# Shaping a nanobody around a helical histidine

A histidine on a short helix, with a lysine one turn away, marks this site on a glycosyltransferase from Ligilactobacillus saerimneri. The binder is a 112-residue nanobody. All structures and outcomes here are computed, so they are plausible estimates rather than measurements.

Target sequence, possibly one domain of the protein: MENTLVSAIITTYGRPFSLVKRAIDSVLHQTYPHIELILVDDNGKNSSLHAKLLHQVTATFGAHVKYLSNTHNQGGQFSRNRGFWESRSEFVAFLDDDDVWLPNKIATQLQFFTNQDIGLVSCWGGRL

Starting nanobody: EVQLVESGGGLVQAGGSLRLSCVASGITLDGSLNAWYRQPPGNERDWVATILDGIPAYADSVKGRFTVSRDNAKNTLYLQMNSLEPEDTATYYCWDYDTDIWGQGTLVTVSS

A model of the two together, with the target as the first chain:
């Protein structure tokens, strides 16, 4: 599936920009080129950390990151579900805000799914 | 005695311009992240723009039409609003990150 869109979803709560940036960079530096990056900020729209993180991500990455802000802290499961429902891709992959992906992660895992003669779960989300 | 005071709001026709000011007293804006937010009638407060170390960031809905700036000598944050649309009607608030202090707001009404 060489042109398949993959949605990478990062959820974040209570983290400094340096960690969030590291996670974002690992997605943007994937060898697979067709990735939509969605950041779900769960700090709450009225929190100071939200305002600062929103500034830093927008100023650094611009349109490369689709930024979603929860009105208040809703938790990791809610945030992942929101990212999933905002995605429009066949595959969804989740990345915690304190983790990173190796450069070939998405390319390798897409080849695994396309090369297996199993009941393909084309809408299957999860960590790759 | 720490205070942010917005001014410059008013009634303006669509396509017009306004410049908002936020004067700080009791704190220094330089070195902090400062923001403009707006609250449309009956709606949630929305982010408009931020500035930190001379670098601005904007909400998509205002990018290209609004410019945030800060005059450190006057301890004042500005929002230049051009090409105003009825959807820009809101009470505009300034905010300071280091103190978490909000201004009282200034109303902008954009008529069609």
């Amino acid at each position: 599936m060489e042109n398949t869109l993959v949605s990478a979803i990062i959820t974040t709560y209570g983290r400094p920009f340096s960690l969030v940036k590291r996670a974002i960079d690992s997605v943007l530096h994937q060898t697979y080129p067709h990735i939509e990056l969605i950041l779900v900020d769960d700090n709450g729209k009225n929190s100071s950390l939200h305002a600062k993180l929103l500034h830093q991500v927008t100023a650094t990455f611009g349109a490369h990151v689709k930024y979603l802000s929860n009105t208040h802290n809703q938790g990791g499961q809610f945030s992942r579900n929101r990212g999933f429902w905002e995605s429009r891709s066949e595959f969804v992959a989740f990345l915690d805000d304190d983790d990173v992906w190796l450069p070939n992660k998405i390319a390798t895992q897409l080849q695994f799914f396309t090369n297996q003669d199993i009941g393909l779960v084309s809408c299957w989300g999860g960590r790759l | 005695e720490v205070q942010l005071v917005e001014s410059g709001g008013g009634l303006v026709q669509a396509g017009g311009s306004l410049r908002l000011s936020c004067v700080a007293s009791g704190i220094t804006l330089d070195g902090s992240l400062n923001a403009w937010y707006r609250q449309p009638p009956g709606n949630e407060r929305d982010w408009v723009a931020t500035i930190l170390d001379g670098i601005p960031a904007y909400a998509d809905s205002v990018k290209g039409r609004f410019t945030v700036s800060r005059d450190n000598a006057k301890n004042t944050l500005y929002l230049q609003m051009n090409s105003l649309e009825p959807e820009d009607t809101a009470t505009y608030y300034c905010w300071d990150y280091d103190t978490d202090i909000w201004g009282q707001g200034t109303l902008v009404t954009v008529s069609s």

Numbering runs sequentially along each chain, not by an antibody scheme. Each mutant is built on the running best, initially the starting nanobody, and compared with it. Every change is in the binder.

## Mutant 1

Is W95S + D100H predicted to improve on the running best?

Result: No, it is a large step backward.

In the binder's CDR3 loop, Trp95 rests against target Ser48 and Ala51, while Asp100 only grazes Ser48. The mutant has no reliable pose. Replacing a broad ring with a small polar serine may remove needed packing, but the two changes cannot be separated.

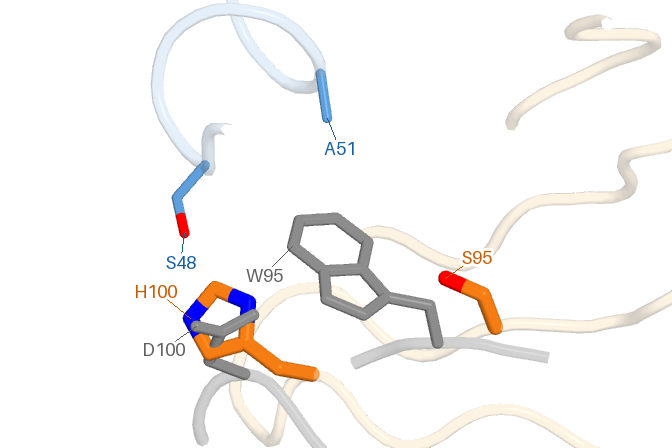
W95S + D100H near target Ser48 and Ala51, with old side chains gray, new ones orange and target residues blue. Dashes in these pictures mark polar contacts in a single prediction; the text follows the consensus of the predictions, so the two can differ.

## Mutant 2

Could D53N + A57V cost the binder some of its predicted grip?

Result: Yes, the grip loosens greatly.

Both positions lie in CDR2. Binder Asp53 has no lasting target contact, whereas Ala57 sits against target His55 and Thr58. One change removes a charge and the other adds a little bulk. No dependable pose emerges, and the contacts do not reveal why.

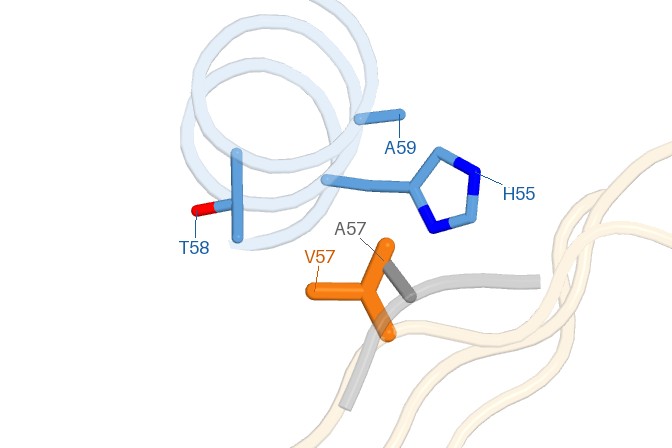
A57V beside target His55, Thr58 and Ala59.

## Mutant 3

How does I55E + P56V affect predicted binding?

Result: Very unfavourably.

These CDR2 residues lie at the rim: binder Ile55 brushes target His55 and Ala59, and Pro56 brushes His55. The mutant finds no convincing placement. Such light contacts explain little, though losing proline's backbone restraint or adding a charge might disturb the loop.

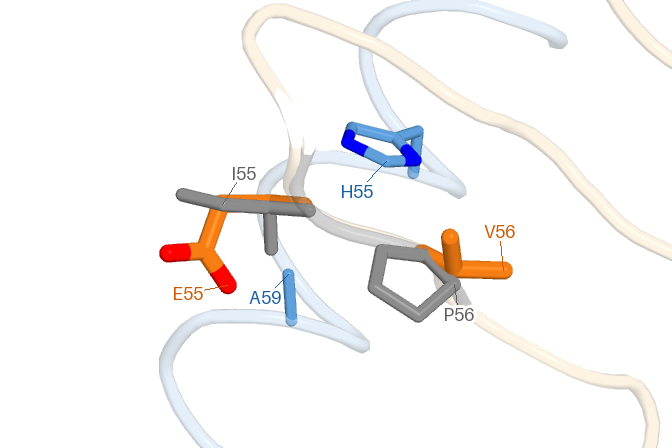
I55E + P56V laid onto the earlier pose, near target His55 and Ala59.

## Mutant 4

Does predicted binding drop with L52E?

Result: No, it climbs.

Binder Leu52, in CDR2, leans on target His55. Glutamate keeps that packing and adds a salt bridge to target Lys52. The gain probably comes from offering the lysine an opposite charge without giving up the histidine. L52E is carried forward into the running best.

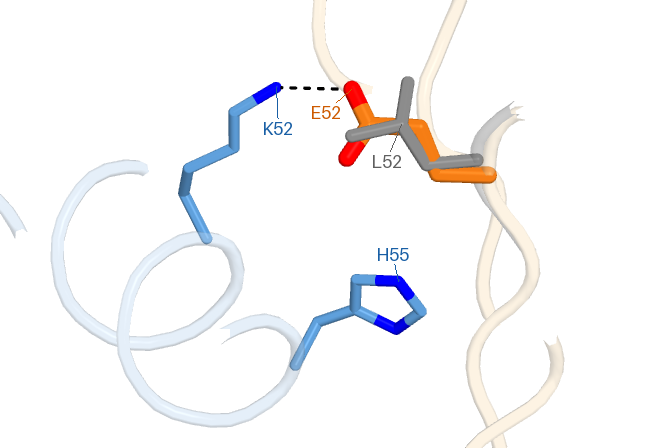
L52E with target Lys52 and His55.

## Mutant 5

Is the nanobody predicted to bind worse after T50Y?

Result: Yes, much worse.

Binder Thr50, in CDR2, both packs against target His55 and hydrogen-bonds to it. With tyrosine, no pose is trustworthy. Tyrosine also has a hydroxyl, but carries it much farther from the backbone, so it probably cannot reproduce threonine's fit in this orientation.

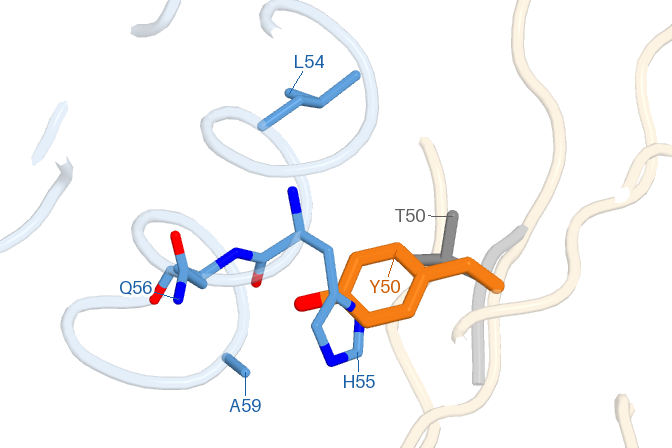
T50Y laid onto the earlier pose, near target Leu54, His55, Gln56 and Ala59.

## Mutant 6

Is Y58N + D100P expected to outperform the running best?

Result: No, it is a step backward.

Binder position 58, in CDR2, skims target Thr58 both before and after, and position 100 likewise skims target Ser48. The contacts therefore leave the decline unexplained. Proline's constraint on CDR3 is one possibility, and the loss of a ring or a charge is another.

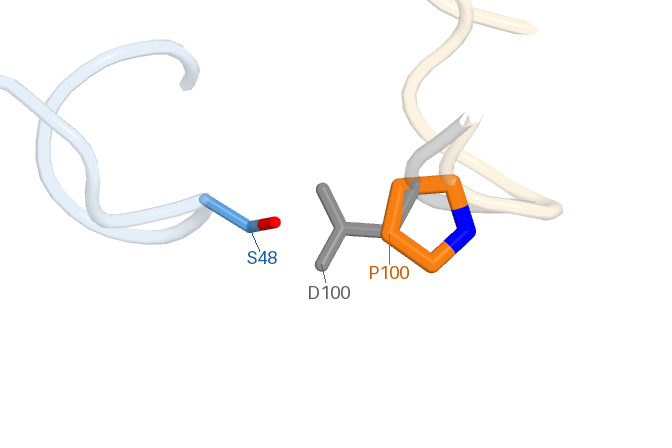
D100P beside target Ser48.

## Mutant 7

Might A57I weaken the modelled grip?

Result: Yes, severely.

Isoleucine keeps alanine's contacts with target His55 and Thr58 and also reaches Ala59. Meanwhile, the binder's framework Trp47 loses its packing on Thr58. Isoleucine may be too large to sit here without shifting the interface, so an added contact need not mean a better fit.

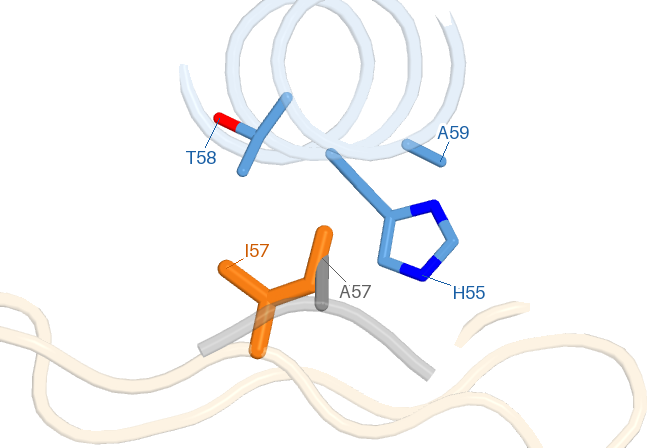
A57I against target His55, Thr58 and Ala59.

## Mutant 8

What does L33W do to computed binding?

Result: Binding suffers badly.

Binder Leu33, in CDR1, lies against target Lys52 and His55, which are one helical turn apart. The tryptophan mutant has no credible pose. Its rigid double ring plausibly cannot settle where leucine does.

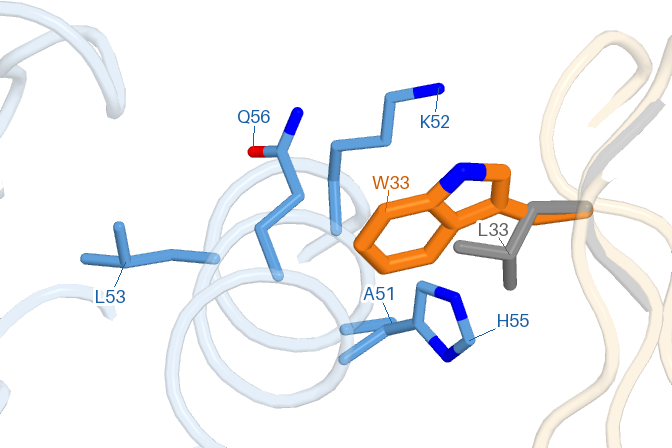
L33W laid onto the earlier pose, near target Ala51, Lys52, Leu53, His55 and Gln56.

## Mutant 9

Does L33Y + Y97H lower predicted binding?

Result: Yes, it drops steeply.

Binder Leu33 and the CDR3 residue Tyr97 both press on target Lys52, and Tyr97 also covers Ser48. After the changes, the nanobody cannot be placed with confidence. Another ring at 33 fits the suspicion of poor shape, but the smaller, more polar histidine at 97 could also be responsible.

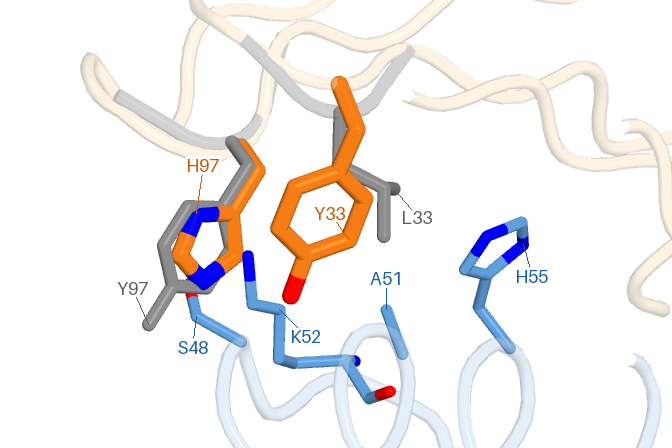
L33Y + Y97H laid onto the earlier pose, near target Ser48, Ala51, Lys52 and His55.

## Mutant 10

Is the W95T mutant a weaker predicted binder than the running best?

Result: Yes, far weaker.

Threonine replaces the ring that covers target Ser48 and Ala51, and no reliable pose remains. Because this change stands alone, it suggests that a short polar side chain supplies too little hydrophobic surface at binder position 95.

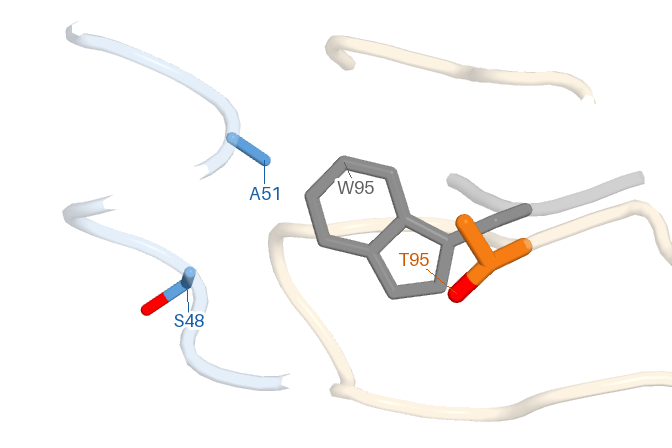
W95T near target Ser48 and Ala51.

## Mutant 11

Does D100G count as a predicted improvement?

Result: No, it is a setback.

Binder Asp100 touches target Ser48 lightly, while glycine makes no lasting contact at all. The loss may reflect that missing polar contact, or the extra freedom glycine gives the CDR3 backbone.

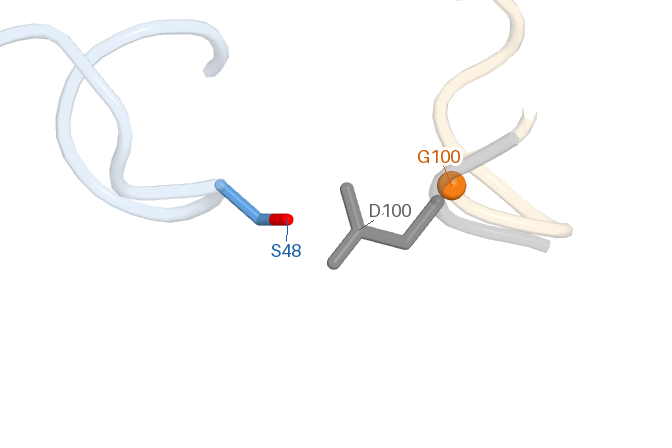
D100G near target Ser48.

## Mutant 12

Could I51H + E52Q loosen the predicted hold on the target?

Result: Yes, it loosens sharply.

In CDR2, binder Ile51 hardly meets target His55, while Glu52 packs on it and pairs with target Lys52. The mutant lacks a dependable pose. Neutral glutamine cannot form the salt bridge, but histidine at 51 may also upset the loop, so neither takes the blame alone.

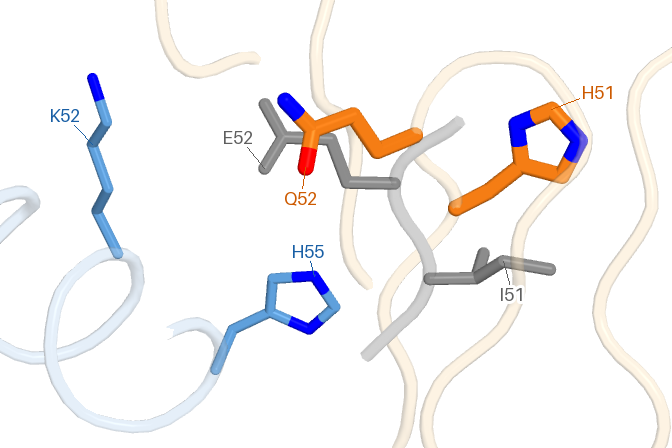
I51H + E52Q near target Lys52 and His55.

## Mutant 13

What is the predicted effect of A57V + W95L?

Result: Favourable, binding improves.

Binder Val57 keeps the contacts with target His55 and Thr58. Leu95 keeps target Ser48 but releases Ala51, which binder Leu33 now reaches. Framework Tyr37 gains packing and a hydrogen bond with target His50, while framework Trp47 loses target Thr58.

A smaller side chain at 95 that is still hydrophobic may let the helix settle closer, although neither change is tested alone. Valine's presence also shows that it is not always harmful, despite mutant 2. Both changes join L52E in the running best.

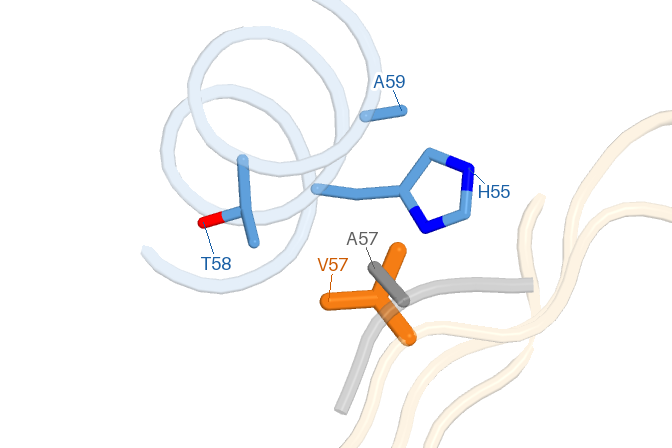
A57V against target His55, Thr58 and Ala59.

## Mutant 14

Does computed binding fall with T50H?

Result: No, it holds about steady.

Binder Thr50 now packs on target Ala51 and His55 and hydrogen-bonds to His55. Histidine retains only the Ala51 contact, and the nanobody adopts a different pose. That rearrangement may compensate for the lost contacts. The running best keeps threonine.

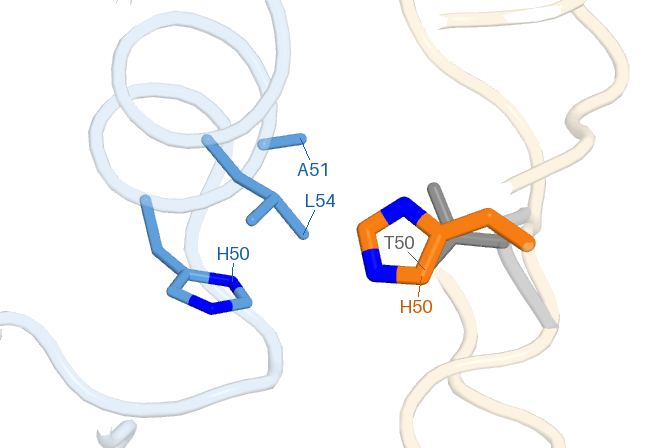
T50H near target His50, Ala51 and Leu54, with the old binder laid onto the new pose.

## Mutant 15

Is the nanobody expected to bind less well after L33I?

Result: Yes, far less well.

Binder Leu33 spans target Ala51, Lys52 and His55. Isoleucine has the same size but branches nearer the backbone, and it yields no convincing pose. Together with the tryptophan result, this suggests that the position needs leucine's shape as well as its hydrophobicity.

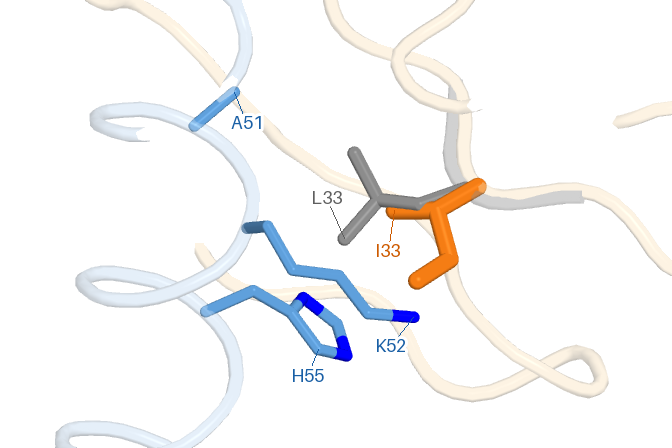
L33I laid onto the earlier pose, near target Ala51, Lys52 and His55.

## Mutant 16

Is I55V + V57K predicted to beat the running best?

Result: No, it falls far behind.

Binder Ile55 only brushes target His55, whereas binder Val57 packs on His55 and Thr58. No trustworthy pose survives. A long, charged lysine seems ill suited to that close contact, though trimming position 55 may contribute.

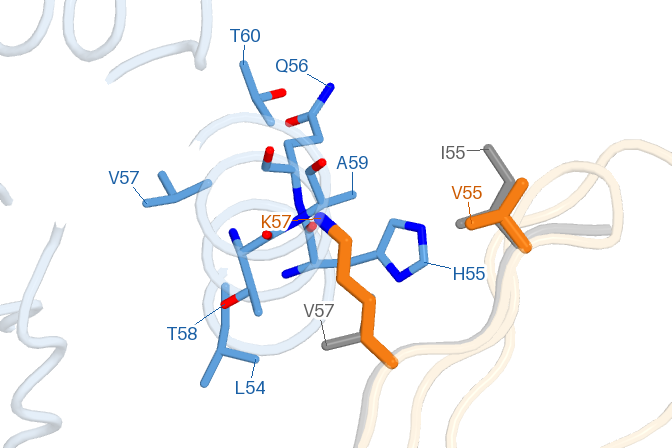
I55V + V57K laid onto the earlier pose, along target Leu54 to Thr60.

## Mutant 17

Could Y97N cost the binder some modelled grip?

Result: Yes, a great deal.

Binder Tyr97 lies across target Ser48, Leu49 and Lys52. Asparagine still touches Ser48 and Lys52 and adds a hydrogen bond to the Ser48 backbone, but loses Leu49. The new bond apparently cannot replace the ring's broad coverage.

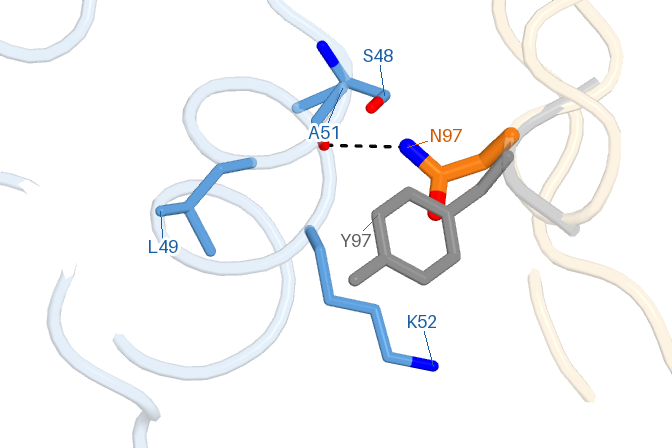
Y97N beside target Ser48, Leu49, Ala51 and Lys52.

## Mutant 18

How does predicted binding respond to Y97M + D100L?

Result: Very unfavourably.

In the running best, binder Asp100 hydrogen-bonds to target Ser48, beside the patch Tyr97 covers. Leucine's side chain cannot make that bond, and methionine lacks tyrosine's flat face. Either loss could explain why no reliable pose is found.

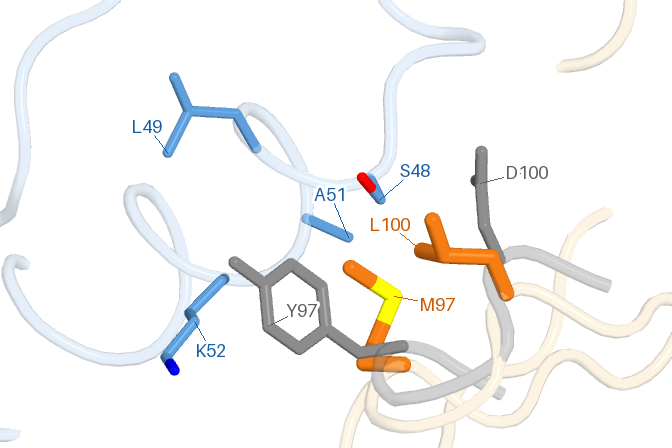
Y97M + D100L laid onto the earlier pose, near target Ser48, Leu49, Ala51 and Lys52.

## Mutant 19

Does predicted binding decline with I55Y + V57F?

Result: Yes, it drops a long way.

Rings replace binder Ile55, at the edge of target His55, and binder Val57, against His55 and Thr58. The mutant has no credible placement. Crowding at 57 would agree with the isoleucine result, but the tyrosine's role is unresolved.

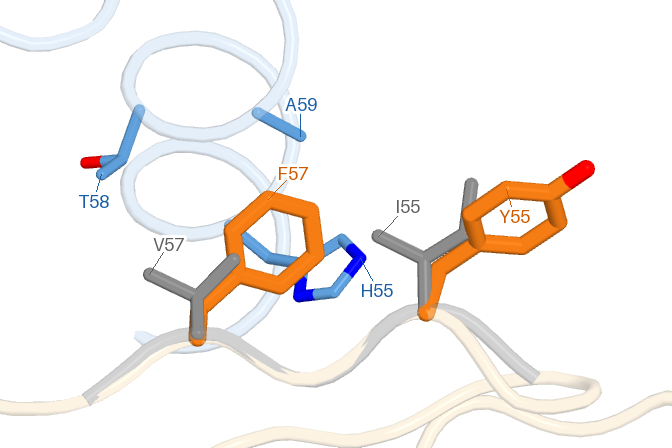
I55Y + V57F laid onto the earlier pose, near target His55, Thr58 and Ala59.

## What this target wants

The overall best is mutant 13, carrying L52E + A57V + W95L. It is predicted to bind far better than the start, with moderate confidence in its interface.

Final nanobody: EVQLVESGGGLVQAGGSLRLSCVASGITLDGSLNAWYRQPPGNERDWVATIEDGIPVYADSVKGRFTVSRDNAKNTLYLQMNSLEPEDTATYYCLDYDTDIWGQGTLVTVSS

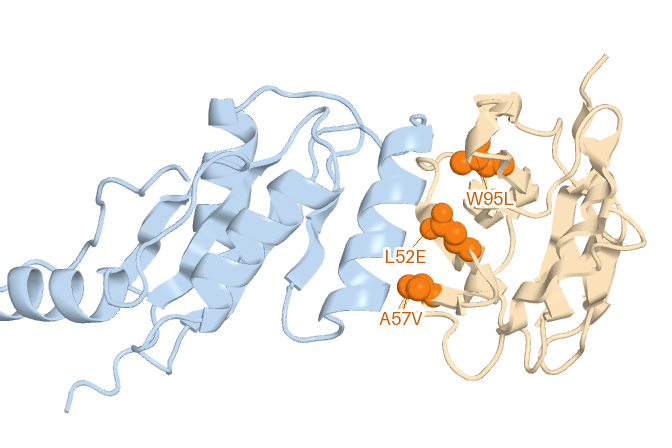
The whole final complex, with the target pale blue, the binder pale orange and side chains that differ from the start as orange spheres.

Around target Ala51, Lys52 and His55, the predictions favor close fit and a matching charge. Binder Leu33 touches all three, Glu52 pairs with the lysine, and Thr50 hydrogen-bonds to the histidine, although His50 on the binder does about as well in another pose. Binder position 57 suits a compact alanine or valine.

Near target Ser48, they favor hydrophobic leucine at binder position 95, a tyrosine ring at 97 and a hydrogen-bonding aspartate at 100.

The binder's framework completes the modelled interface through residues never varied here. Tyr37 hydrogen-bonds to target His50 and the Ala51 backbone, Glu44 hydrogen-bonds to target Thr71, and Asp46 forms a salt bridge with target Lys45. Trp47 and Trp102 rest on target Leu54 and Asn46, respectively.

The predictions argue against replacing binder Leu33, putting tyrosine at 50, going larger than valine at 57, using short polar side chains at 95 or 97, and removing Asp100. Even lightly touching CDR2 positions deserve care, though those were altered only in pairs.